# A nanobody against a plasmid stabilization system protein

The binder covers a helical face and a neighbouring strand near the N-terminus of its target, a plasmid stabilization system protein from Euryarchaeota.

Target sequence: MTWEIILTPGAERDLKNLPKADGKRIVDELTGLANEPYPRSCVKKLKGHKSMPLYSYRVGQYRIIMTIEDNVMVLFIIEIGGRGKIYRKY

Starting nanobody: QLQLVESGGGLVQAGGSMRLSCAASGSIDGYFMGWHRQAPGKQRELVAAIIVQYTKYDDSVKGRFTISRDNTKNTVYLQMNSLKVEDTAVYYCARGNSLRGNFAYWGQGTQVTVSS

Predicted complex (target, then binder):
């Protein structure tokens, strides 16, 4: 069972702004997450987002914010950023 | 439903160049796209993949092939230089989420034949 990854334009820009090695590591980790049969068990649900549940996935010092669309098996990547930036925003 | 249509294949002499195109019927923004090939009697193998600015190539084509994309045209390209007879195959465009996982959408393929 395989999930599809879709990056928002914002997440694409975030990746473009990262050091190349860090961005490549994040892409590889997201590919691994998409191949998990149950990606929800690998991510942390963020509090305070009742009407639009958001999840966080950790790659080193980076956090990846996503929605999880079970009905179509899609991980929709919203934002990628350093721990401090993500903490302040989410 | 998403459709992928490859074009640009044909006959080329060894040492030559060729550019394949893959036109998508819908957006490819934010998706993992790739080119695969299948030579006679062999399994389909990944040739190149791209997401955002990140690319991966099979070792047999590194330095000779370049994958690129134009999101405004929903098109993926494969520039093939210094072609060898062993590059002869049907080339497929695909959309998926990994280099070795299930790809959900595939094109019909375009034949590339490299003569010596």
């Amino acid at each position: 069972m395989t999930w599809e990854i879709i990056l928002t334009p914002g997440a694409e820009r975030d990746l473009k702004n990262l050091p190349k090695a860090d961005g490549k590591r994040i892409v590889d980790e997201l590919t691994g997450l998409a191949n998990e049969p149950y990606p929800r068990s690998c991510v942390k649900k963020l509090k305070g987002h009742k009407s639009m549940p958001l999840y966080s996935y950790r790659v080193g010092q980076y956090r990846i914010i996503m929605t999880i669309e079970d009905n179509v098996m899609v991980l929709f990547i919203i934002e990628i950023g350093g721990r401090g930036k993500i903490y302040r925003k989410y | 439903q998403l459709q992928l249509v490859e074009s640009g294949g044909g006959l080329v002499q060894a040492g030559g160049s060729m550019r394949l195109s893959c036109a998508a019927s819908g957006s490819i923004d934010g998706y993992f796209m790739g080119w695969h090939r299948q030579a006679p009697g062999k399994q389909r193998e990944l040739v190149a993949a791209i997401i955002v600015q990140y690319t991966k190539y099979d070792d047999s084509v590194k330095g000779r092939f370049t994958i690129s994309r134009d999101n405004t045209k929903n098109t993926v390209y494969l520039q093939m230089n210094s072609l060898k007879v062993e590059d002869t195959a049907v080339y497929y465009c695909a959309r998926g989420n990994s280099l070795r996982g299930n790809f959900a959408y595939w094109g019909q393929g375009t034949q590339v034949t490299v003569s010596s």

Residues are numbered sequentially along each chain, not by an antibody scheme. All structures and binding effects are computed rather than measured, so they may be mistaken. Each trial modifies the best design so far, called the reference, and is compared with it.

## CDR2 and its neighbouring loops

Q: What is the predicted consequence of Q53E+N97G for target engagement?

A: Probably weaker engagement. In the reference, binder Q53 rests against target K16, while binder N97 hydrogen-bonds to the target W3 backbone and touches target A34. Glycine has no side chain to offer there, but the variant has no reliable pose and neither change can be singled out.

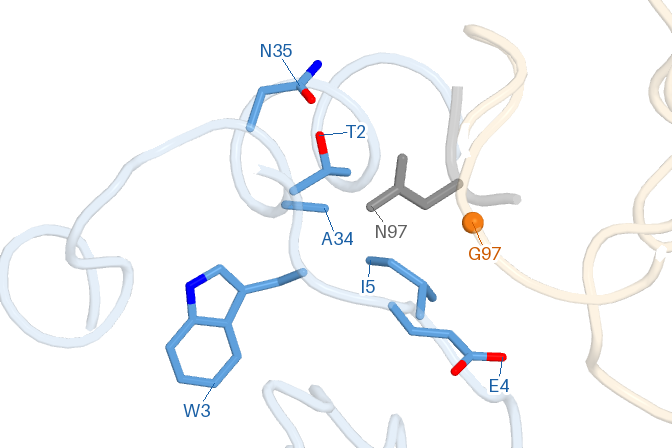
N97G near target W3 and A34, with the old side chain in gray, the new residue in orange and target residues in blue. Each close-up shows one of several predicted models, with close polar atoms joined by dashes; the description keeps to bonds found in a majority of the models.

Q: Does I51F+Q53M+K56Q improve binding, or is it a liability?

A: It is a predicted liability. Binder I51 and Q53 lie against target V27 and K16 respectively, while binder K56 makes no lasting contact. Phenylalanine may crowd the site that isoleucine fills, though the variant's placement is too uncertain to tell.

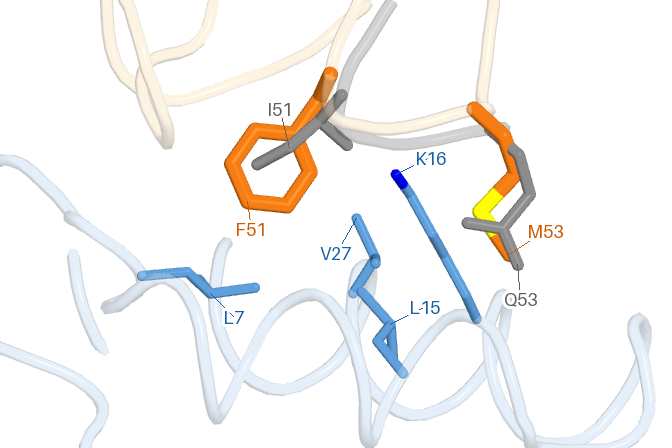
I51F+Q53M beside target L7, L15, K16 and V27.

Q: Is D29E+G30E+Y54F affinity-enhancing, affinity-reducing or affinity-neutral?

A: Strongly affinity-reducing, as modelled. Binder D29 grazes target L7 and E12, and binder G30 hydrogen-bonds to both through its backbone. Binder Y54 lies along the helical face and hydrogen-bonds to the target L15 backbone. No dependable pose emerges, but added negative charge near target E12 is a plausible cost.

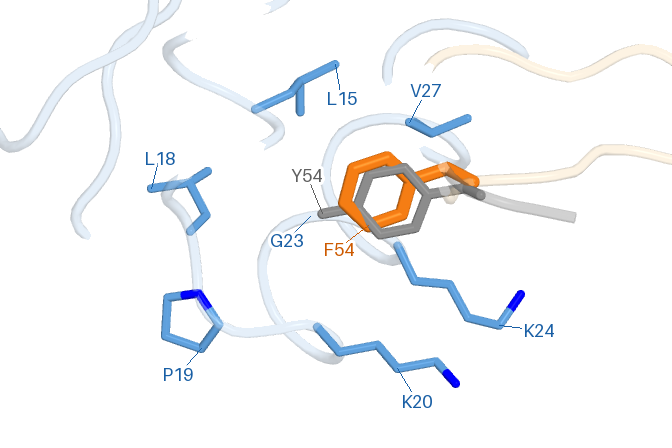
Y54F among target L15, K20, G23, K24 and V27.

## CDR3 and the helical face

Q: How is L99F expected to affect engagement?

A: It probably strengthens engagement, and the variant becomes the reference. Binder L99 has no stable contact, whereas F99 brushes target T31. The larger ring may reach the helix more easily, although so light a touch hardly explains the gain.

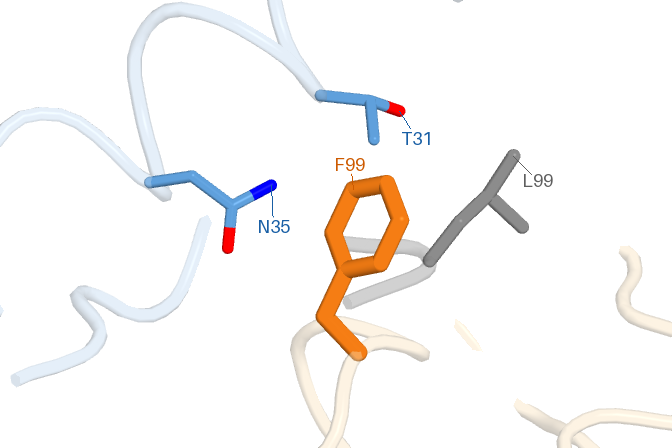
L99F near target T31 and N35, with the old binder laid onto the new pose.

Q: Does F32L+Y54F help or hinder binding?

A: It is predicted to hinder binding greatly. Binder F32 sits against target I5 and V27, bridging strand and helix, and leucine may fill that space less well. Binder Y54 also loses its hydroxyl. Without a trustworthy pose, the contacts cannot show which matters.

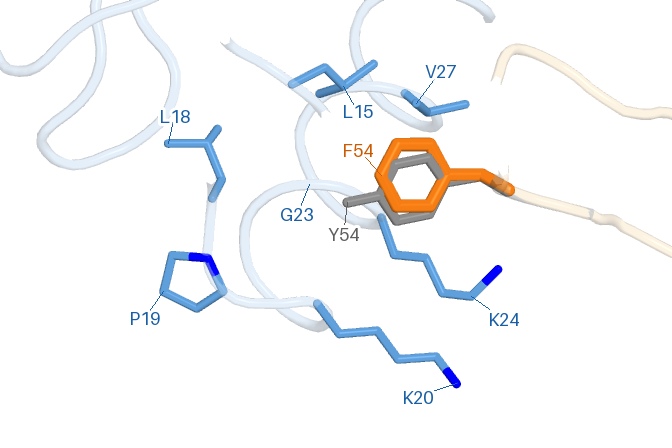
Y54F near target L15, K24 and V27, with the variant laid onto the earlier pose.

Q: How would you categorise the effect of R95L+G96Y on affinity?

A: Strongly affinity-reducing in the prediction, with no settled pose. Binder R95 forms a salt bridge with target E4, which binder G96 only skims. Leucine cannot pair with that charge, and tyrosine may be too bulky for the glycine's place.

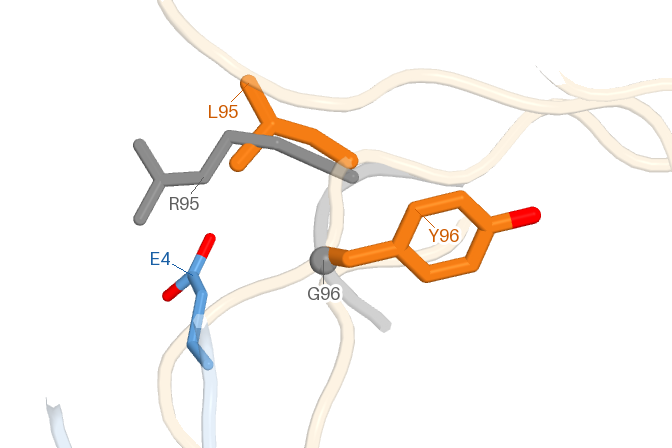
R95L+G96Y beside target E4, with the variant laid onto the earlier pose.

Q: What does Q53D+Y54F+A104H do to predicted engagement?

A: Engagement is probably stronger, and all three changes join the reference. Binder A104 has no lasting contact, but H104 hydrogen-bonds to target T2, including its backbone, and leans on target E4. Binder F54 gives up tyrosine's hydrogen bond yet still covers target L15, G23, K24 and V27. Light contacts at binder position 53 shift from target L15 and K16 to K16 and K20.

The histidine contacts may contribute, though no change is isolated. Since phenylalanine is tolerated here, the earlier losses involving Y54F may owe more to its companion changes.

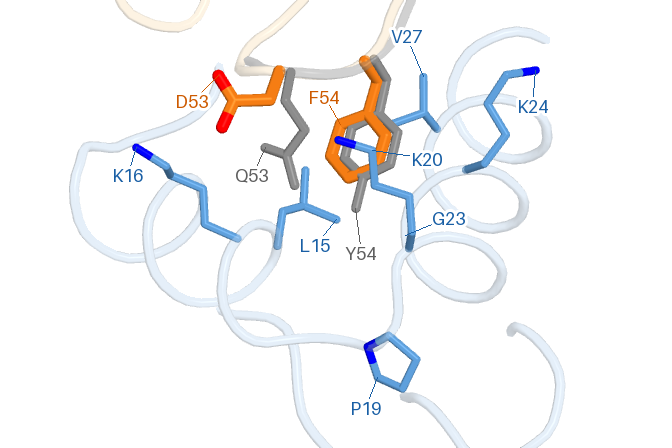
Q53D+Y54F against target L15, K16, K20, K24 and V27.

Q: Is F54A an improvement or a liability?

A: It is a major predicted liability, and the variant cannot be placed with confidence. This single change removes the ring covering target L15, G23, K24 and V27, suggesting that its broad nonpolar surface anchors the binder.

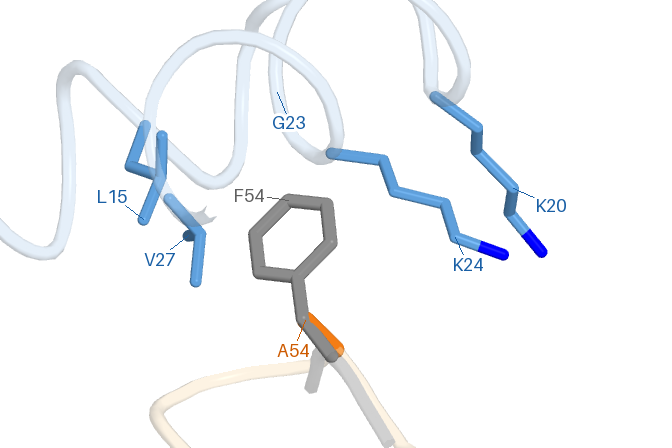
F54A facing target L15, K20, G23, K24 and V27.

Q: Does F54A+S98V+R100K enhance affinity, reduce it or leave it alone?

A: It sharply reduces predicted affinity, again without a reliable pose. In the reference, binder S98 grazes target T31 and N35, and binder R100 rests on target T31. Losing the binder's F54 ring could suffice, so little is learned about the other changes.

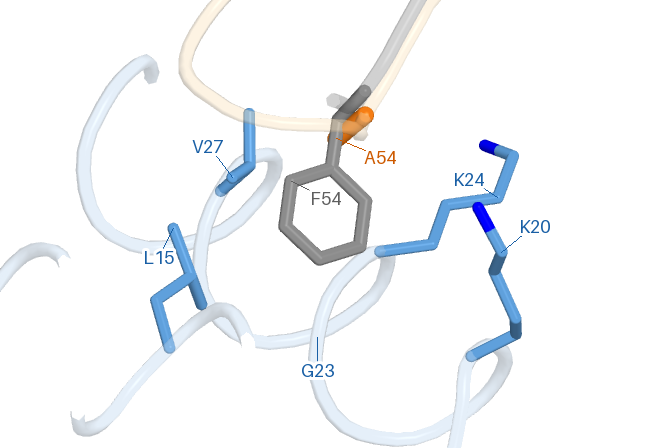
F54A with target L15, G23 and V27 nearby.

## The target strand

Q: What consequence would you predict for R95M?

A: Probably weaker engagement. The salt bridge from binder R95 to target E4 disappears, and methionine finds no steady partner. Binder H104 also loses a hydrogen bond to target T2, and binder N97 leaves target A34. Methionine is long but neutral, so the charge appears to matter.

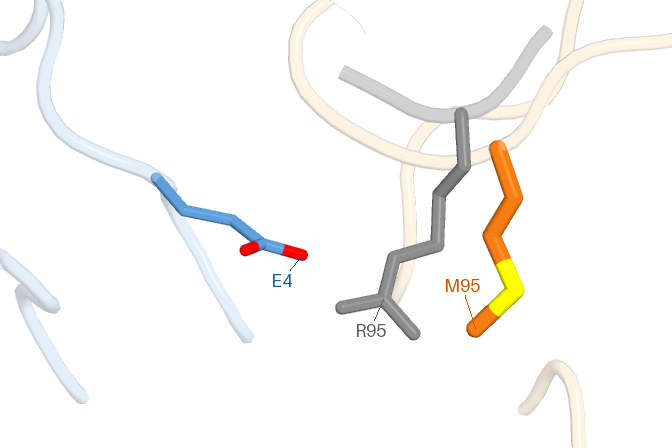
R95M beside target E4.

Q: Does G30Y improve binding or impair it?

A: It severely impairs modelled binding. The backbone of binder G30 hydrogen-bonds to target E12 and the target L7 backbone. Tyrosine instead lies against target L7, T8, P9 and E12, while CDR3 loses packing against target A34 and T2. Glycine probably permits a close backbone approach that extra surface cannot replace.

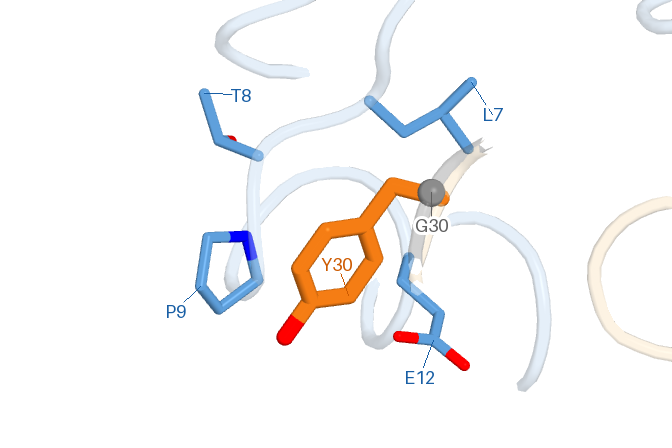
G30Y alongside target L7, T8, P9 and E12.

Q: Is G30F+D53Q+N97D enhancing, reducing or neutral for affinity?

A: Strongly reducing, by computation. Binder D53 lightly touches target K16 and K20, while binder N97 contacts target A34 and hydrogen-bonds to the target W3 backbone. Another ring replacing binder G30 may disrupt its backbone bonds, but the pose is uncertain and the changes come together.

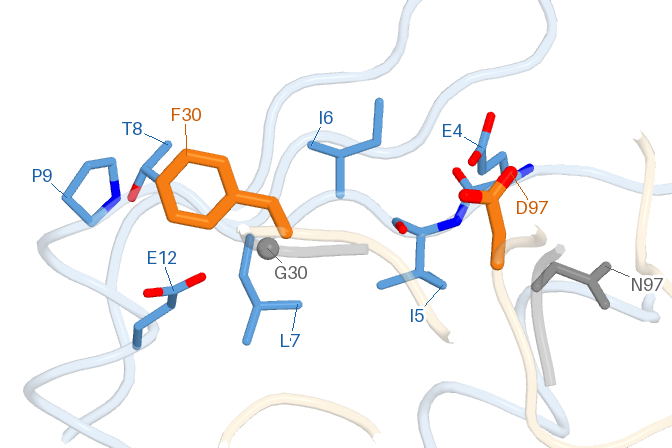
G30F+N97D near target E4, L7 and E12, with the variant laid onto the earlier pose.

## Along the helix, from target K20 to N35

Q: How is engagement likely to respond to S98A+R100N?

A: It is probably much stronger, and this variant becomes the reference. Binder N100 keeps arginine's contact with target T31 and adds a hydrogen bond to its backbone, while binder A98 drops serine's faint contacts. Elsewhere, binder F54 gains target K20 and binder N97 loses target A34. The shorter amide may seat the loop better, though either change could contribute.

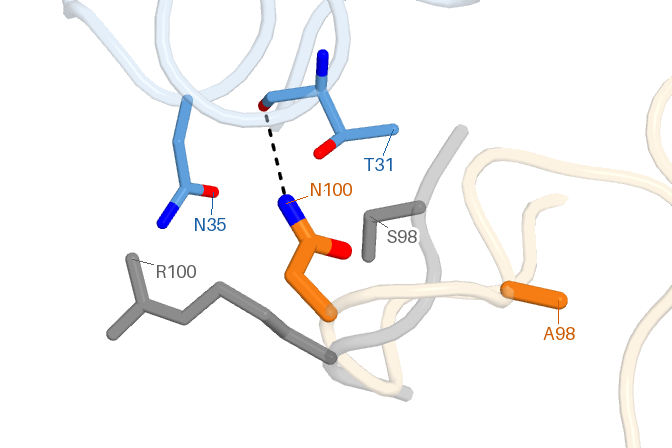
S98A+R100N near target T31 and N35.

Q: Is N102P an asset or a liability for binding?

A: A large predicted liability. Proline still touches target T2 but lacks asparagine's hydrogen bond to target N35. Binder N100 and H104 also lose their bonds to the target backbone. Despite new packing by binder N97 and A98, the rigid proline may bend CDR3 out of a favorable shape.

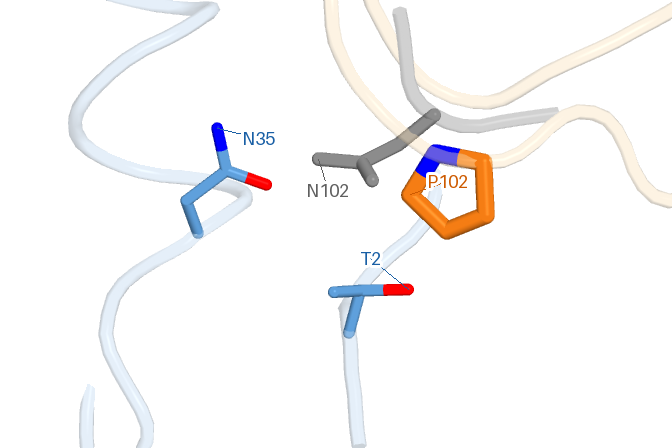
N102P beside target T2 and N35.

Q: Which affinity category fits D53Y+F54S?

A: Strongly affinity-reducing, as predicted, with no dependable pose. In this reference, binder D53 forms a salt bridge with target K20, which binder F54 also touches. The changes remove both that charge and that ring, and the result is consistent with F54A.

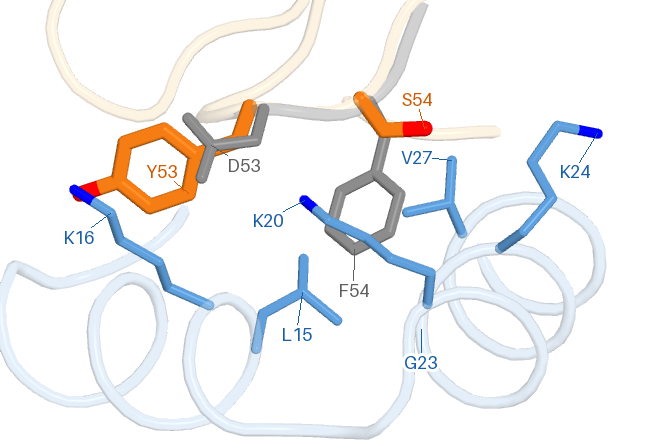
D53Y+F54S near target K16, K20 and V27, with the variant laid onto the earlier pose.

Q: What is the expected effect of D53Q+F99L on engagement?

A: Probably much weaker engagement. Binder Q53 trades the salt bridge for glancing contacts with target L15 and K16. Binder F99 spans target K24, V27 and T31, whereas leucine reaches only T31, and binder N100 loses its bond to the target backbone. Both reversions may contribute.

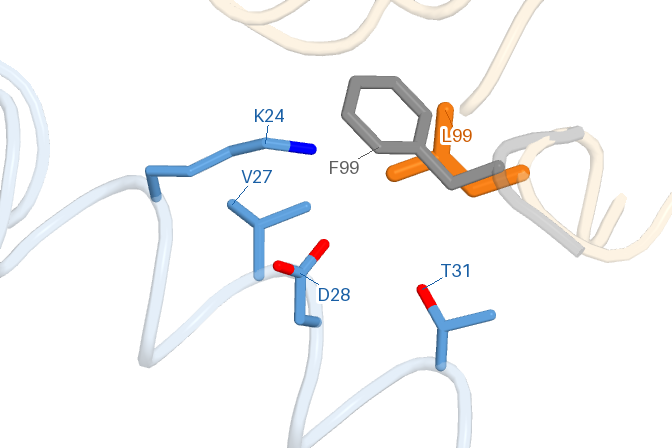
F99L beside target K24, V27, D28 and T31.

Q: Does F99H improve binding, or is it a liability?

A: It is a predicted liability. Histidine keeps target T31 and hydrogen-bonds to target N35, but leaves target K24 and V27. The binder's D53 salt bridge and N100 hydrogen bond also vanish. A nonpolar ring seems to suit this stretch of helix better than a polar one.

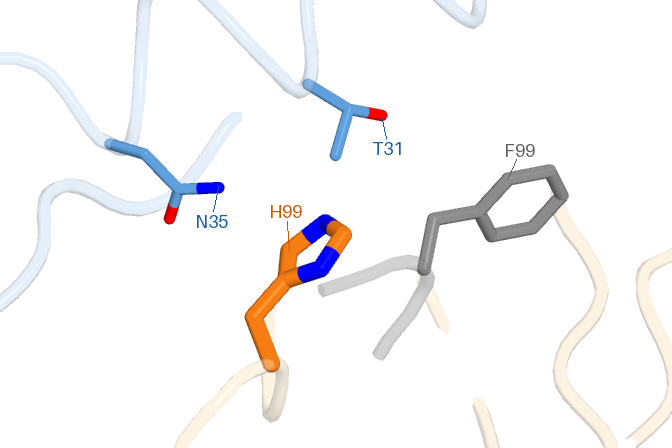
F99H near target T31 and N35, with the old binder laid onto the new pose.

## The whole interface

The best design carries Q53D+Y54F+S98A+L99F+R100N+A104H and is predicted to bind far better than the starting nanobody.

Final sequence: QLQLVESGGGLVQAGGSMRLSCAASGSIDGYFMGWHRQAPGKQRELVAAIIVDFTKYDDSVKGRFTISRDNTKNTVYLQMNSLKVEDTAVYYCARGNAFNGNFHYWGQGTQVTVSS

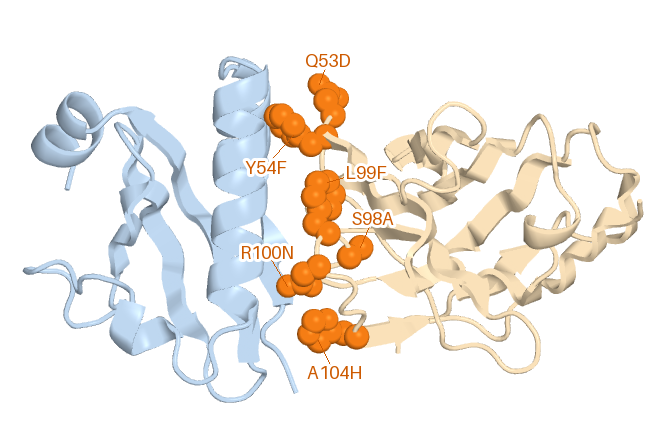
The final complex, with the target pale blue, the binder pale orange and side chains that differ from the start as orange spheres.

Along the target's strand and N-terminus, the predictions favor polar pairing: glycine at binder position 30 for backbone bonding to target L7, arginine at 95 opposite target E4, and histidine at 104 beside target T2.

On the helical face, they favor phenylalanines at binder positions 54 and 99, with binder F32 and I51 completing a nonpolar cluster around target V27. At its rim, binder D53 pairs with target K20, and binder N100 and N102 hydrogen-bond to target T31 and N35 respectively. Support for binder positions 32, 51, 53, 100 and 104 is less direct, since they change only in combination.

In the binder, the predictions disfavor bulk at 30, a small side chain at 54, loss of positive charge at 95, leucine or histidine at 99, and proline at 102.